Side-chain changes in an antibody Fv against a bacterial XRE family transcriptional regulator

The target is a bacterial transcriptional regulator of the XRE family: MSTKNQALIQFGGRVKLARKNKGLSQEELASKASLHRTYIGMIERAEKNITLINMMKIAKALDVKLIELLEFVDNGK

The starting Fv, numbered sequentially along each chain, is: VH: QVQLVQSGAEVKKPGASVKVSCKASGYSSFTDSMNWVRQAPGQGLEWMGEIEFEDDYAYYDEKFQGRVTMTRDTSISTAYMELSRLRSDDTAVYYCARITQGPGSSSVYWGQGTTVTVSS VL: DIQMTQSPSFLSASVGDRVTITCRASQSVKIALAWYQQKPEKAPKRLIYKASNLDSGVPSRFSGSGSGTEFTLTISSLQPEDFATYYCQQVHSVIKTFGQGTKLEIK

Modelled complex:
Amino acid sequence: MSTKNQALIQFGGRVKLARKNKGLSQEELASKASLHRTYIGMIERAEKNITLINMMKIAKALDVKLIELLEFVDNGK
Amino acid sequence: QVQLVQSGAEVKKPGASVKVSCKASGYSSFTDSMNWVRQAPGQGLEWMGEIEFEDDYAYYDEKFQGRVTMTRDTSISTAYMELSRLRSDDTAVYYCARITQGPGSSSVYWGQGTTVTVSS
Amino acid sequence: DIQMTQSPSFLSASVGDRVTITCRASQSVKIALAWYQQKPEKAPKRLIYKASNLDSGVPSRFSGSGSGTEFTLTISSLQPEDFATYYCQQVHSVIKTFGQGTKLEIK
């Protein structure tokens, strides 16, 4: 049962799925997004609250629209 | 090419734990995951969770959160699923399934299943 | 969890029939939908991934279609070896879910 971090769990899961679909390691995604490699790991595991700017960096690095990564983040209602 | 061999059948009492192993042959990729799926007698397939090969992080269905642990020992190419505080309705066949995913492609390989019977 | 509902739960058909099994998701799963076939006492076998892509070795009489929340598996001309239970599975979420299954039996 989860009562908080649901938005982060959904977003992190979307990032991981998109990254694996592109065949990228966490390190490769971090390099493409100009972020630290450990940060990508934390985001995918919902261990960090991500900023909008960093969401945009990740979406651009994955070559997907940000809206695709935000699908279901508010579906917890 | 890829073969998954699971440990043998288990009979357990309520309250005990069971640990099922799944040994893989062949190569693996960082994009692979090992999924665990169970099937109670006469029932459908139930996804329990998966462990990601890149970082050994596991995701569990809410139903099993707190009772299940999925791990790997890469030195012997073996994944494990441990389910604790067993109840009679945990009686099922437990399958491991390795999913390989790359750009534009996907493959899935199944173990033979492990029957776990929980009875008093 | 994303709920996956199959229809029908049970289907009786004859060899040579065209059969269609539907799967509905409680929210969009885009095309991240797989179909599995399972025969008694055997592990499941994936037939289709990404809604419409046939797995290697799967006969061309099997086809899948759909996106979003509604998906179909079609068998164009039923063969004796096709009598089995069929499951859809969404893999859009990190938490995967199966449909309840459709048992296809000989009439």

All structures and outcomes here are computed, so each comparison reflects a predicted interface and not a measured affinity.

1. Heavy-chain E54N/D55I yields a binder predicted to grip the target less firmly than the starting design, which is the initial reference. In CDR-H2, E54 forms a salt bridge with target R19 and a hydrogen bond to the backbone of target Q26, while D55 pairs with target R45. The variant cannot be placed reliably, plausibly because neutral side chains no longer complement these arginines.

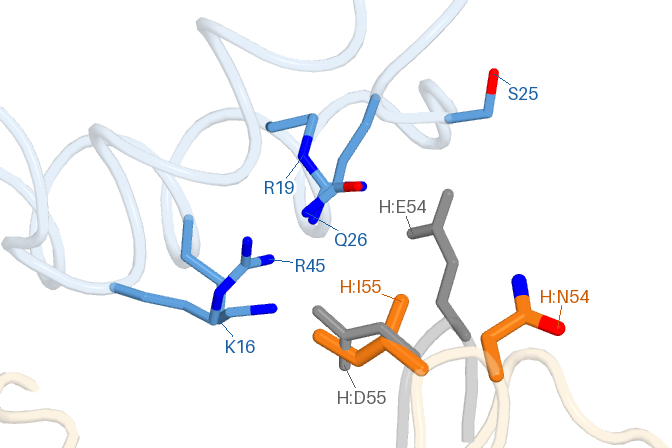
Heavy-chain E54N/D55I overlaid on the reference pose near target K16, R19, S25, Q26 and R45, with old side chains gray, new ones orange and target residues blue. Dashes in these pictures mark polar contacts in a single prediction; the text goes by what most predictions agree on, which may be fewer bonds.

2. Predicted affinity after heavy-chain D55Y stands below that of the reference. This change isolates position 55, and no dependable pose emerges. Tyrosine can stack against arginine, but that appears to be a poor substitute for the salt bridge to target R45.

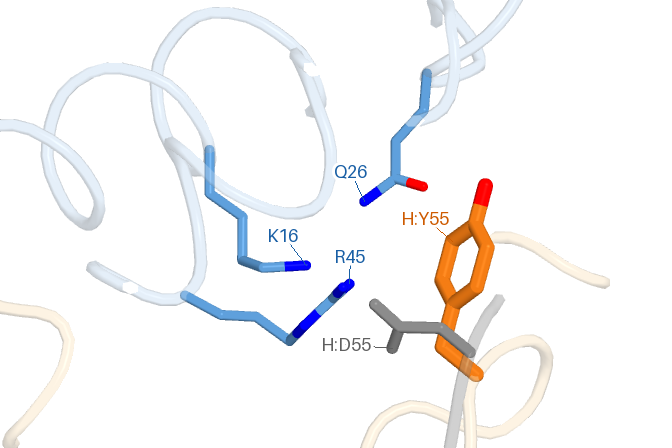
Heavy-chain D55Y overlaid on the reference pose, with target K16, Q26 and R45.

3. Following heavy-chain S33Y/P103S, modelled affinity for the target decreases. In the reference, S33 of CDR-H1 grazes target K20, and P103 of CDR-H3 rests against target G23. The variant's placement is uncertain. Tyrosine may crowd the lysine, or losing proline may loosen the loop, and the two effects cannot be separated.

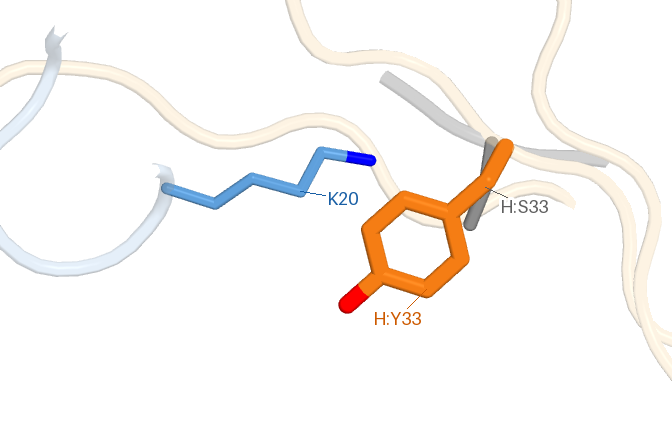
Heavy-chain S33Y beside target K20.

4. Heavy-chain Q101Y with light-chain A32Y leaves the Fv a stronger predicted binder. Where Q101 only brushes target K20 and N21, Y101 lies against target L17 and K20, whose aliphatic carbons probably suit an aromatic ring. Light-chain Y32 just reaches target E71, whereas alanine has no steady contact. Elsewhere, heavy-chain T31 and light-chain K30 gain packing, while heavy-chain P103 and light-chain Q27 and V94 lose some. Both changes enter the reference.

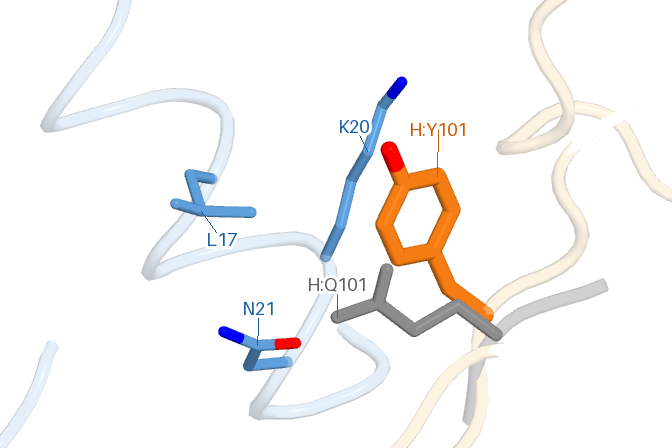
Heavy-chain Q101Y with target L17, K20 and N21.

5. Heavy-chain T31I/P103G yields a binder expected to hold the target less firmly than the reference. T31 sits against target K20 and hydrogen-bonds to it through the backbone, while P103 now only skims target N21. No clear binding mode emerges. Bulkier isoleucine could disturb the backbone bond, or glycine could make CDR-H3 too mobile.

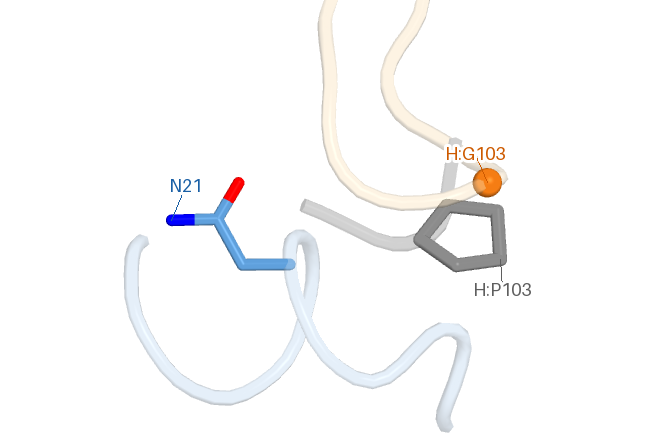
Heavy-chain P103G overlaid on the reference pose near target N21.

6. Computed affinity after heavy-chain Y57L/G104S stands far below that of the reference. Y57 lies along target R45 and hydrogen-bonds to its backbone and to target K4, whereas G104 has only marginal contact with target N21. The variant has no reliable pose. Leucine lacks both the ring and the hydroxyl, a likely cost, although the serine may contribute.

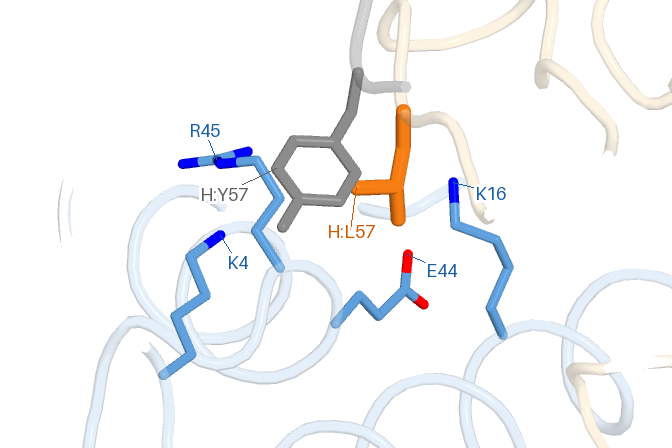
Heavy-chain Y57L with target K4, K16, E44 and R45.

7. Following heavy-chain E54D, predicted affinity decreases sharply from the reference, and the binding mode becomes uncertain. Aspartate keeps the charge but is shorter by one methylene group. This suggests that reach matters as well as charge, with glutamate long enough to engage both target R19 and the backbone of target Q26.

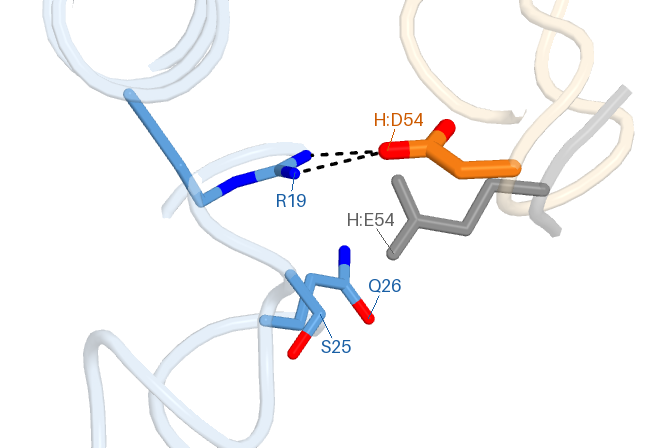
Heavy-chain E54D with target R19, S25 and Q26.

8. Heavy-chain D55K leaves the Fv a much weaker predicted binder, with no well-defined pose. The change replaces the acidic partner of target R45 with a positive charge. Repulsion on top of the lost salt bridge would account for so large a decline.

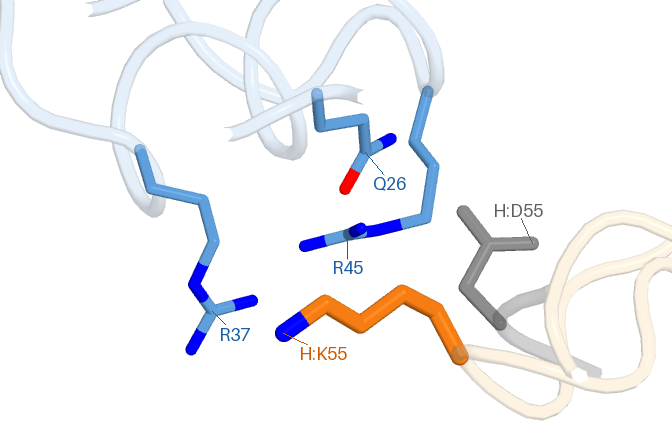
Heavy-chain D55K with target Q26, R37 and R45.

9. Heavy-chain E54W yields a binder modelled to grip far less firmly than the reference. Its new contacts cannot be assigned, but tryptophan has no carboxylate to offer target R19 and may be too bulky beside target Q26. Together with variant 7, this points to a need for both the charge and the shape of glutamate.

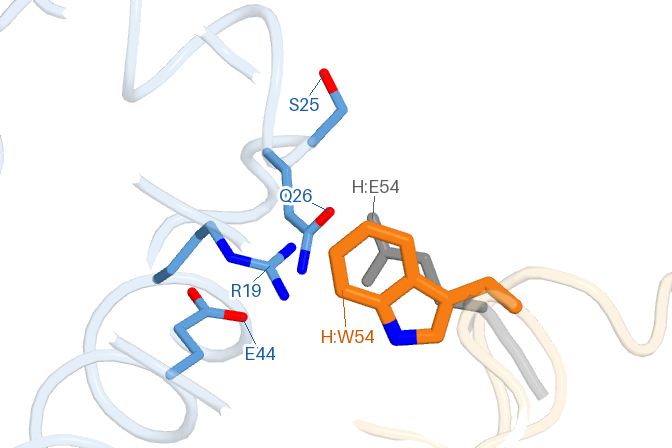
Heavy-chain E54W overlaid on the reference pose, with target R19, S25, Q26 and E44.

10. Predicted affinity after light-chain K50I stands far below that of the reference. This CDR-L2 lysine has no persistent target contact in the current reference, and the variant cannot be positioned with confidence. The contacts do not explain the loss.

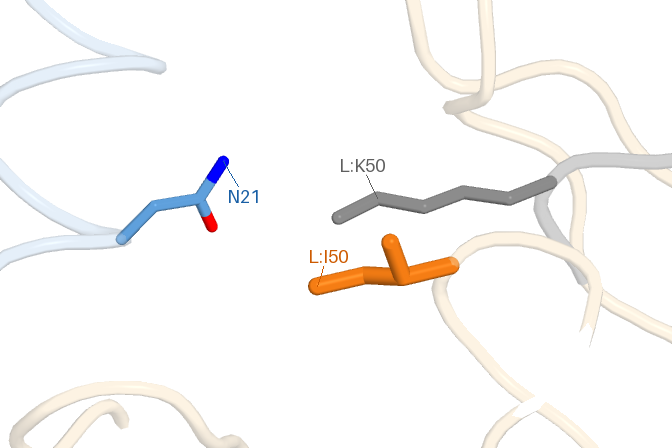
Light-chain K50I near target N21.

11. Following heavy-chain D32Y/G104S, modelled affinity is roughly maintained. D32 and G104 lightly touch target K20 and N21, respectively, and neither replacement makes a steady contact. The pose shifts: heavy-chain E50 gains a salt bridge to target K16 and heavy-chain S33 a hydrogen bond to target K20, while heavy-chain F30 and E52 lose packing. Gains and losses appear to cancel, and neither change is kept. The tolerance of G104S here suggests that Y57L is the costlier change in variant 6.

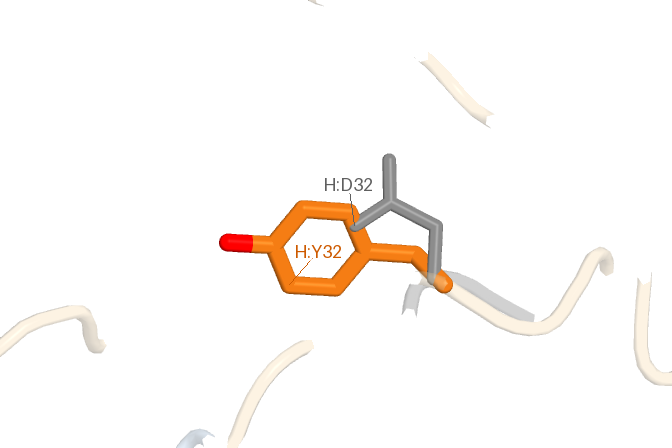
Heavy-chain D32Y, with the old binder overlaid on the new pose and no target residue close enough to draw.

12. Heavy-chain E54W/P103N leaves the Fv a far weaker binder in the prediction, without a trustworthy pose. P103 makes only glancing contact with target N21, whereas E54 engages target R19 and Q26. E54W alone causes a large loss in variant 9, so little can be inferred about the asparagine.

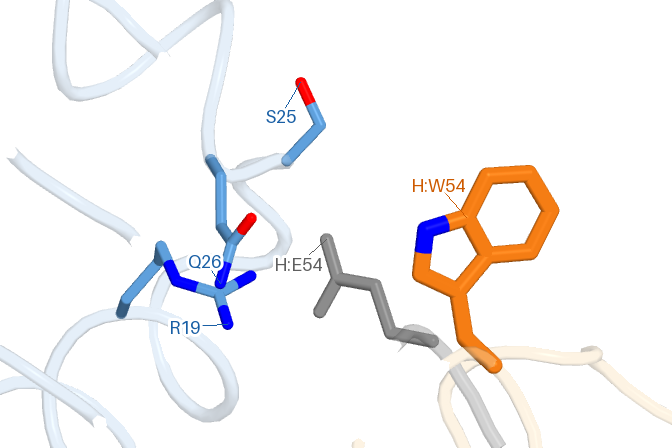
Heavy-chain E54W overlaid on the reference pose, with target R19, S25 and Q26.

13. Heavy-chain F30T yields a binder predicted to grip the target much more firmly than the reference. F30 in CDR-H1 presses against target S25, which T30 only grazes. The pose shifts, bringing heavy-chain T31 and E54 against that serine and heavy-chain E50 into a salt bridge with target K16. T31 loses packing with target K20, and light-chain H92 loses a hydrogen bond to target R14. The smaller residue may let the loops seat better, since the same salt bridge appears in variant 11 without a net gain. This variant becomes the reference.

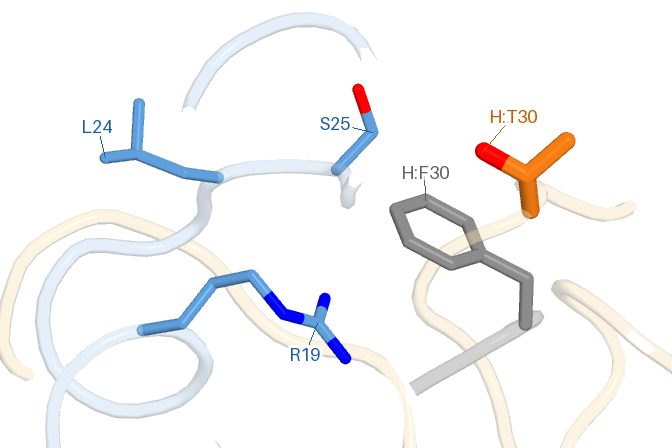
Heavy-chain F30T with target R19, L24 and S25.

14. Expected affinity after heavy-chain D55L/G104N stands far below that of the reference, and the pose is unresolved. Leucine cannot keep the salt bridge to target R45. G104 now forms a backbone-to-backbone hydrogen bond with target N21, possibly in a conformation that favors glycine, so either change could contribute.

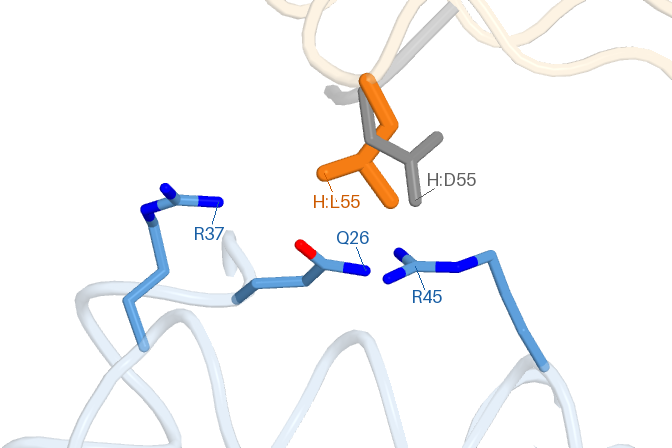
Heavy-chain D55L overlaid on the reference pose, with target Q26, R37 and R45.

15. Following heavy-chain G102T with light-chain K50D, computed affinity decreases steeply. G102 skims target residues K20 through G23, but T102 stays near K20 only. Light-chain K50 now hydrogen-bonds to target N21, a contact that aspartate loses. Heavy-chain E54 and light-chain Y32 also lose packing with target S25 and L17, respectively, although light-chain H92 gains contacts with target R14 and F72. The lost bond, a branched residue in a tight space, or both may be responsible.

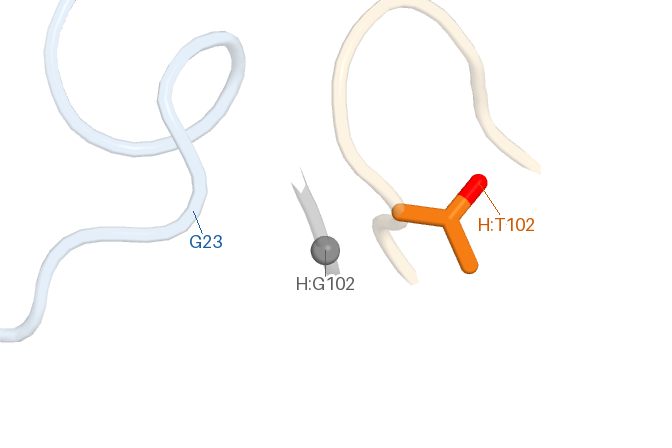
Heavy-chain G102T beside target G23.

16. Heavy-chain G102A with light-chain H92Y leaves the Fv a stronger predicted binder. In CDR-L3, Y92 keeps the histidine's packing against target R14, adds a backbone hydrogen bond to it and reaches target L17. A102, like glycine, touches the target only lightly, while neighboring P103 settles against target K22. The larger ring may cover more nonpolar surface and alanine may steady CDR-H3, but neither is tested alone. Both are carried forward.

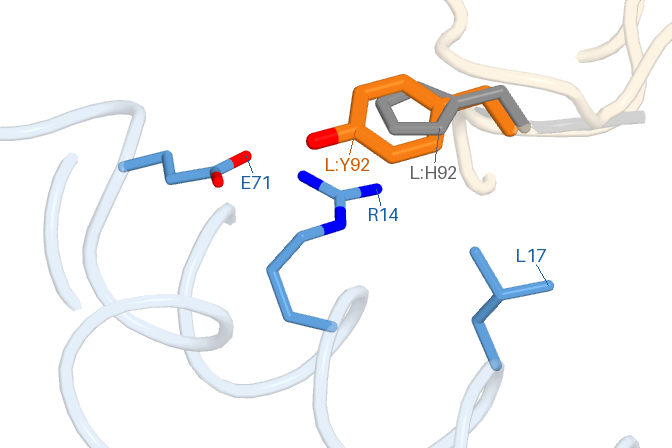
Light-chain H92Y with target R14, L17 and E71.

17. Heavy-chain T31Y/E50Q yields a binder expected to hold the target far less firmly than the reference. Y31 retains the threonine's contacts with target K20 and S25 and adds a hydrogen bond to target E28. Q50, however, keeps only a faint contact with target K16 in place of a salt bridge. That loss probably outweighs the gains, even though the like charges of light-chain K96 and target K16 are no longer close. A cost from the tyrosine cannot be excluded.

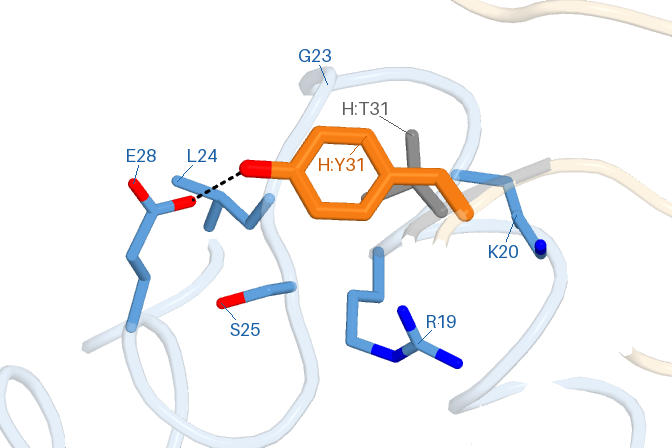
Heavy-chain T31Y with target R19, K20, G23, L24, S25 and E28.

18. Predicted affinity after heavy-chain E52L stands far below that of the reference. E52 lies against target K16 and forms salt bridges with both it and target K20. The variant has no credible pose, probably because a hydrophobic side chain cannot balance these neighboring positive charges.

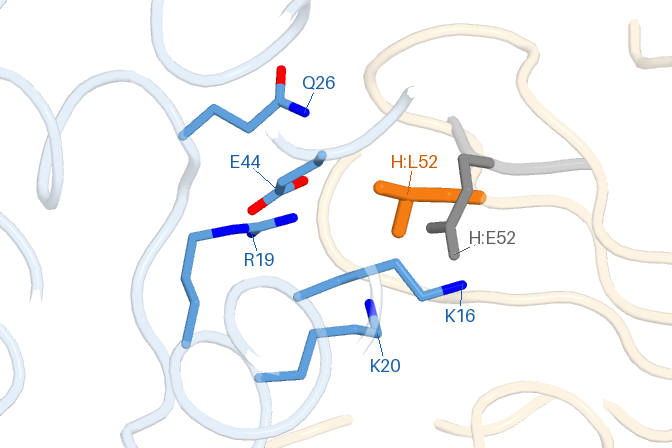
Heavy-chain E52L with target K16, R19, K20, Q26 and E44.

The best design overall is variant 16, which carries heavy-chain F30T/Q101Y/G102A and light-chain A32Y/H92Y. Its interface is modelled with confidence, and its predicted binding is far stronger than that of the starting design. Its sequence is: VH: QVQLVQSGAEVKKPGASVKVSCKASGYSSTTDSMNWVRQAPGQGLEWMGEIEFEDDYAYYDEKFQGRVTMTRDTSISTAYMELSRLRSDDTAVYYCARITYAPGSSSVYWGQGTTVTVSS VL: DIQMTQSPSFLSASVGDRVTITCRASQSVKIYLAWYQQKPEKAPKRLIYKASNLDSGVPSRFSGSGSGTEFTLTISSLQPEDFATYYCQQVYSVIKTFGQGTKLEIK

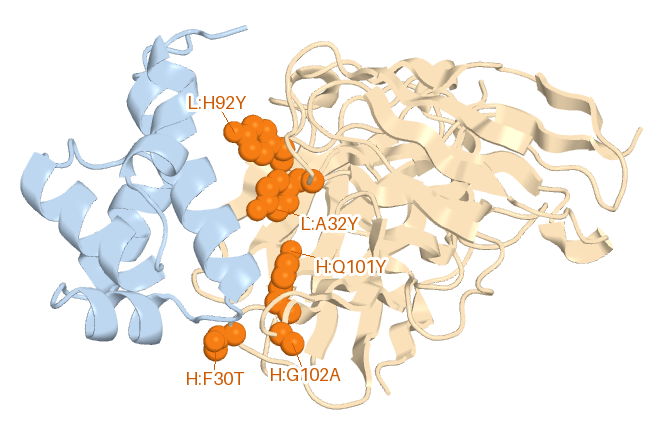
The whole final complex, with the target pale blue, the binder pale orange and side chains that differ from the start as orange spheres.

Against this target, the predictions favor an acidic CDR-H2 facing a basic, largely helical surface. Heavy-chain E50 pairs with target K16, E52 with target K16 and K20, E54 with target R19, and D55 with target R45. Every variant that removes one of these charges fares worse, and position 54 appears to need the length of glutamate as well. Light-chain K30 supplies the opposite charge for target E71.

Around these pairs, the favored design uses tyrosines to cover leucine and the long basic side chains. Heavy-chain Y57, Y59 and Y101 meet target R45, K16 and K20, respectively, while light-chain Y32 and Y92 cover target L17, with Y92 also against target R14. Small residues appear to suit the close approach to target residues 20 to 25, notably heavy-chain T30, along with T31, A102, P103 and G104. Light-chain K50 is best retained near target N21.

The predictions disfavor neutral or positive replacements in the acidic cluster, a return to bulky phenylalanine at heavy-chain position 30, and loss of the lysine at light-chain position 50. Less certainly, because the evidence comes from paired changes, they also disfavor replacing heavy-chain Y57 or P103, or placing a branched side chain at heavy-chain position 102.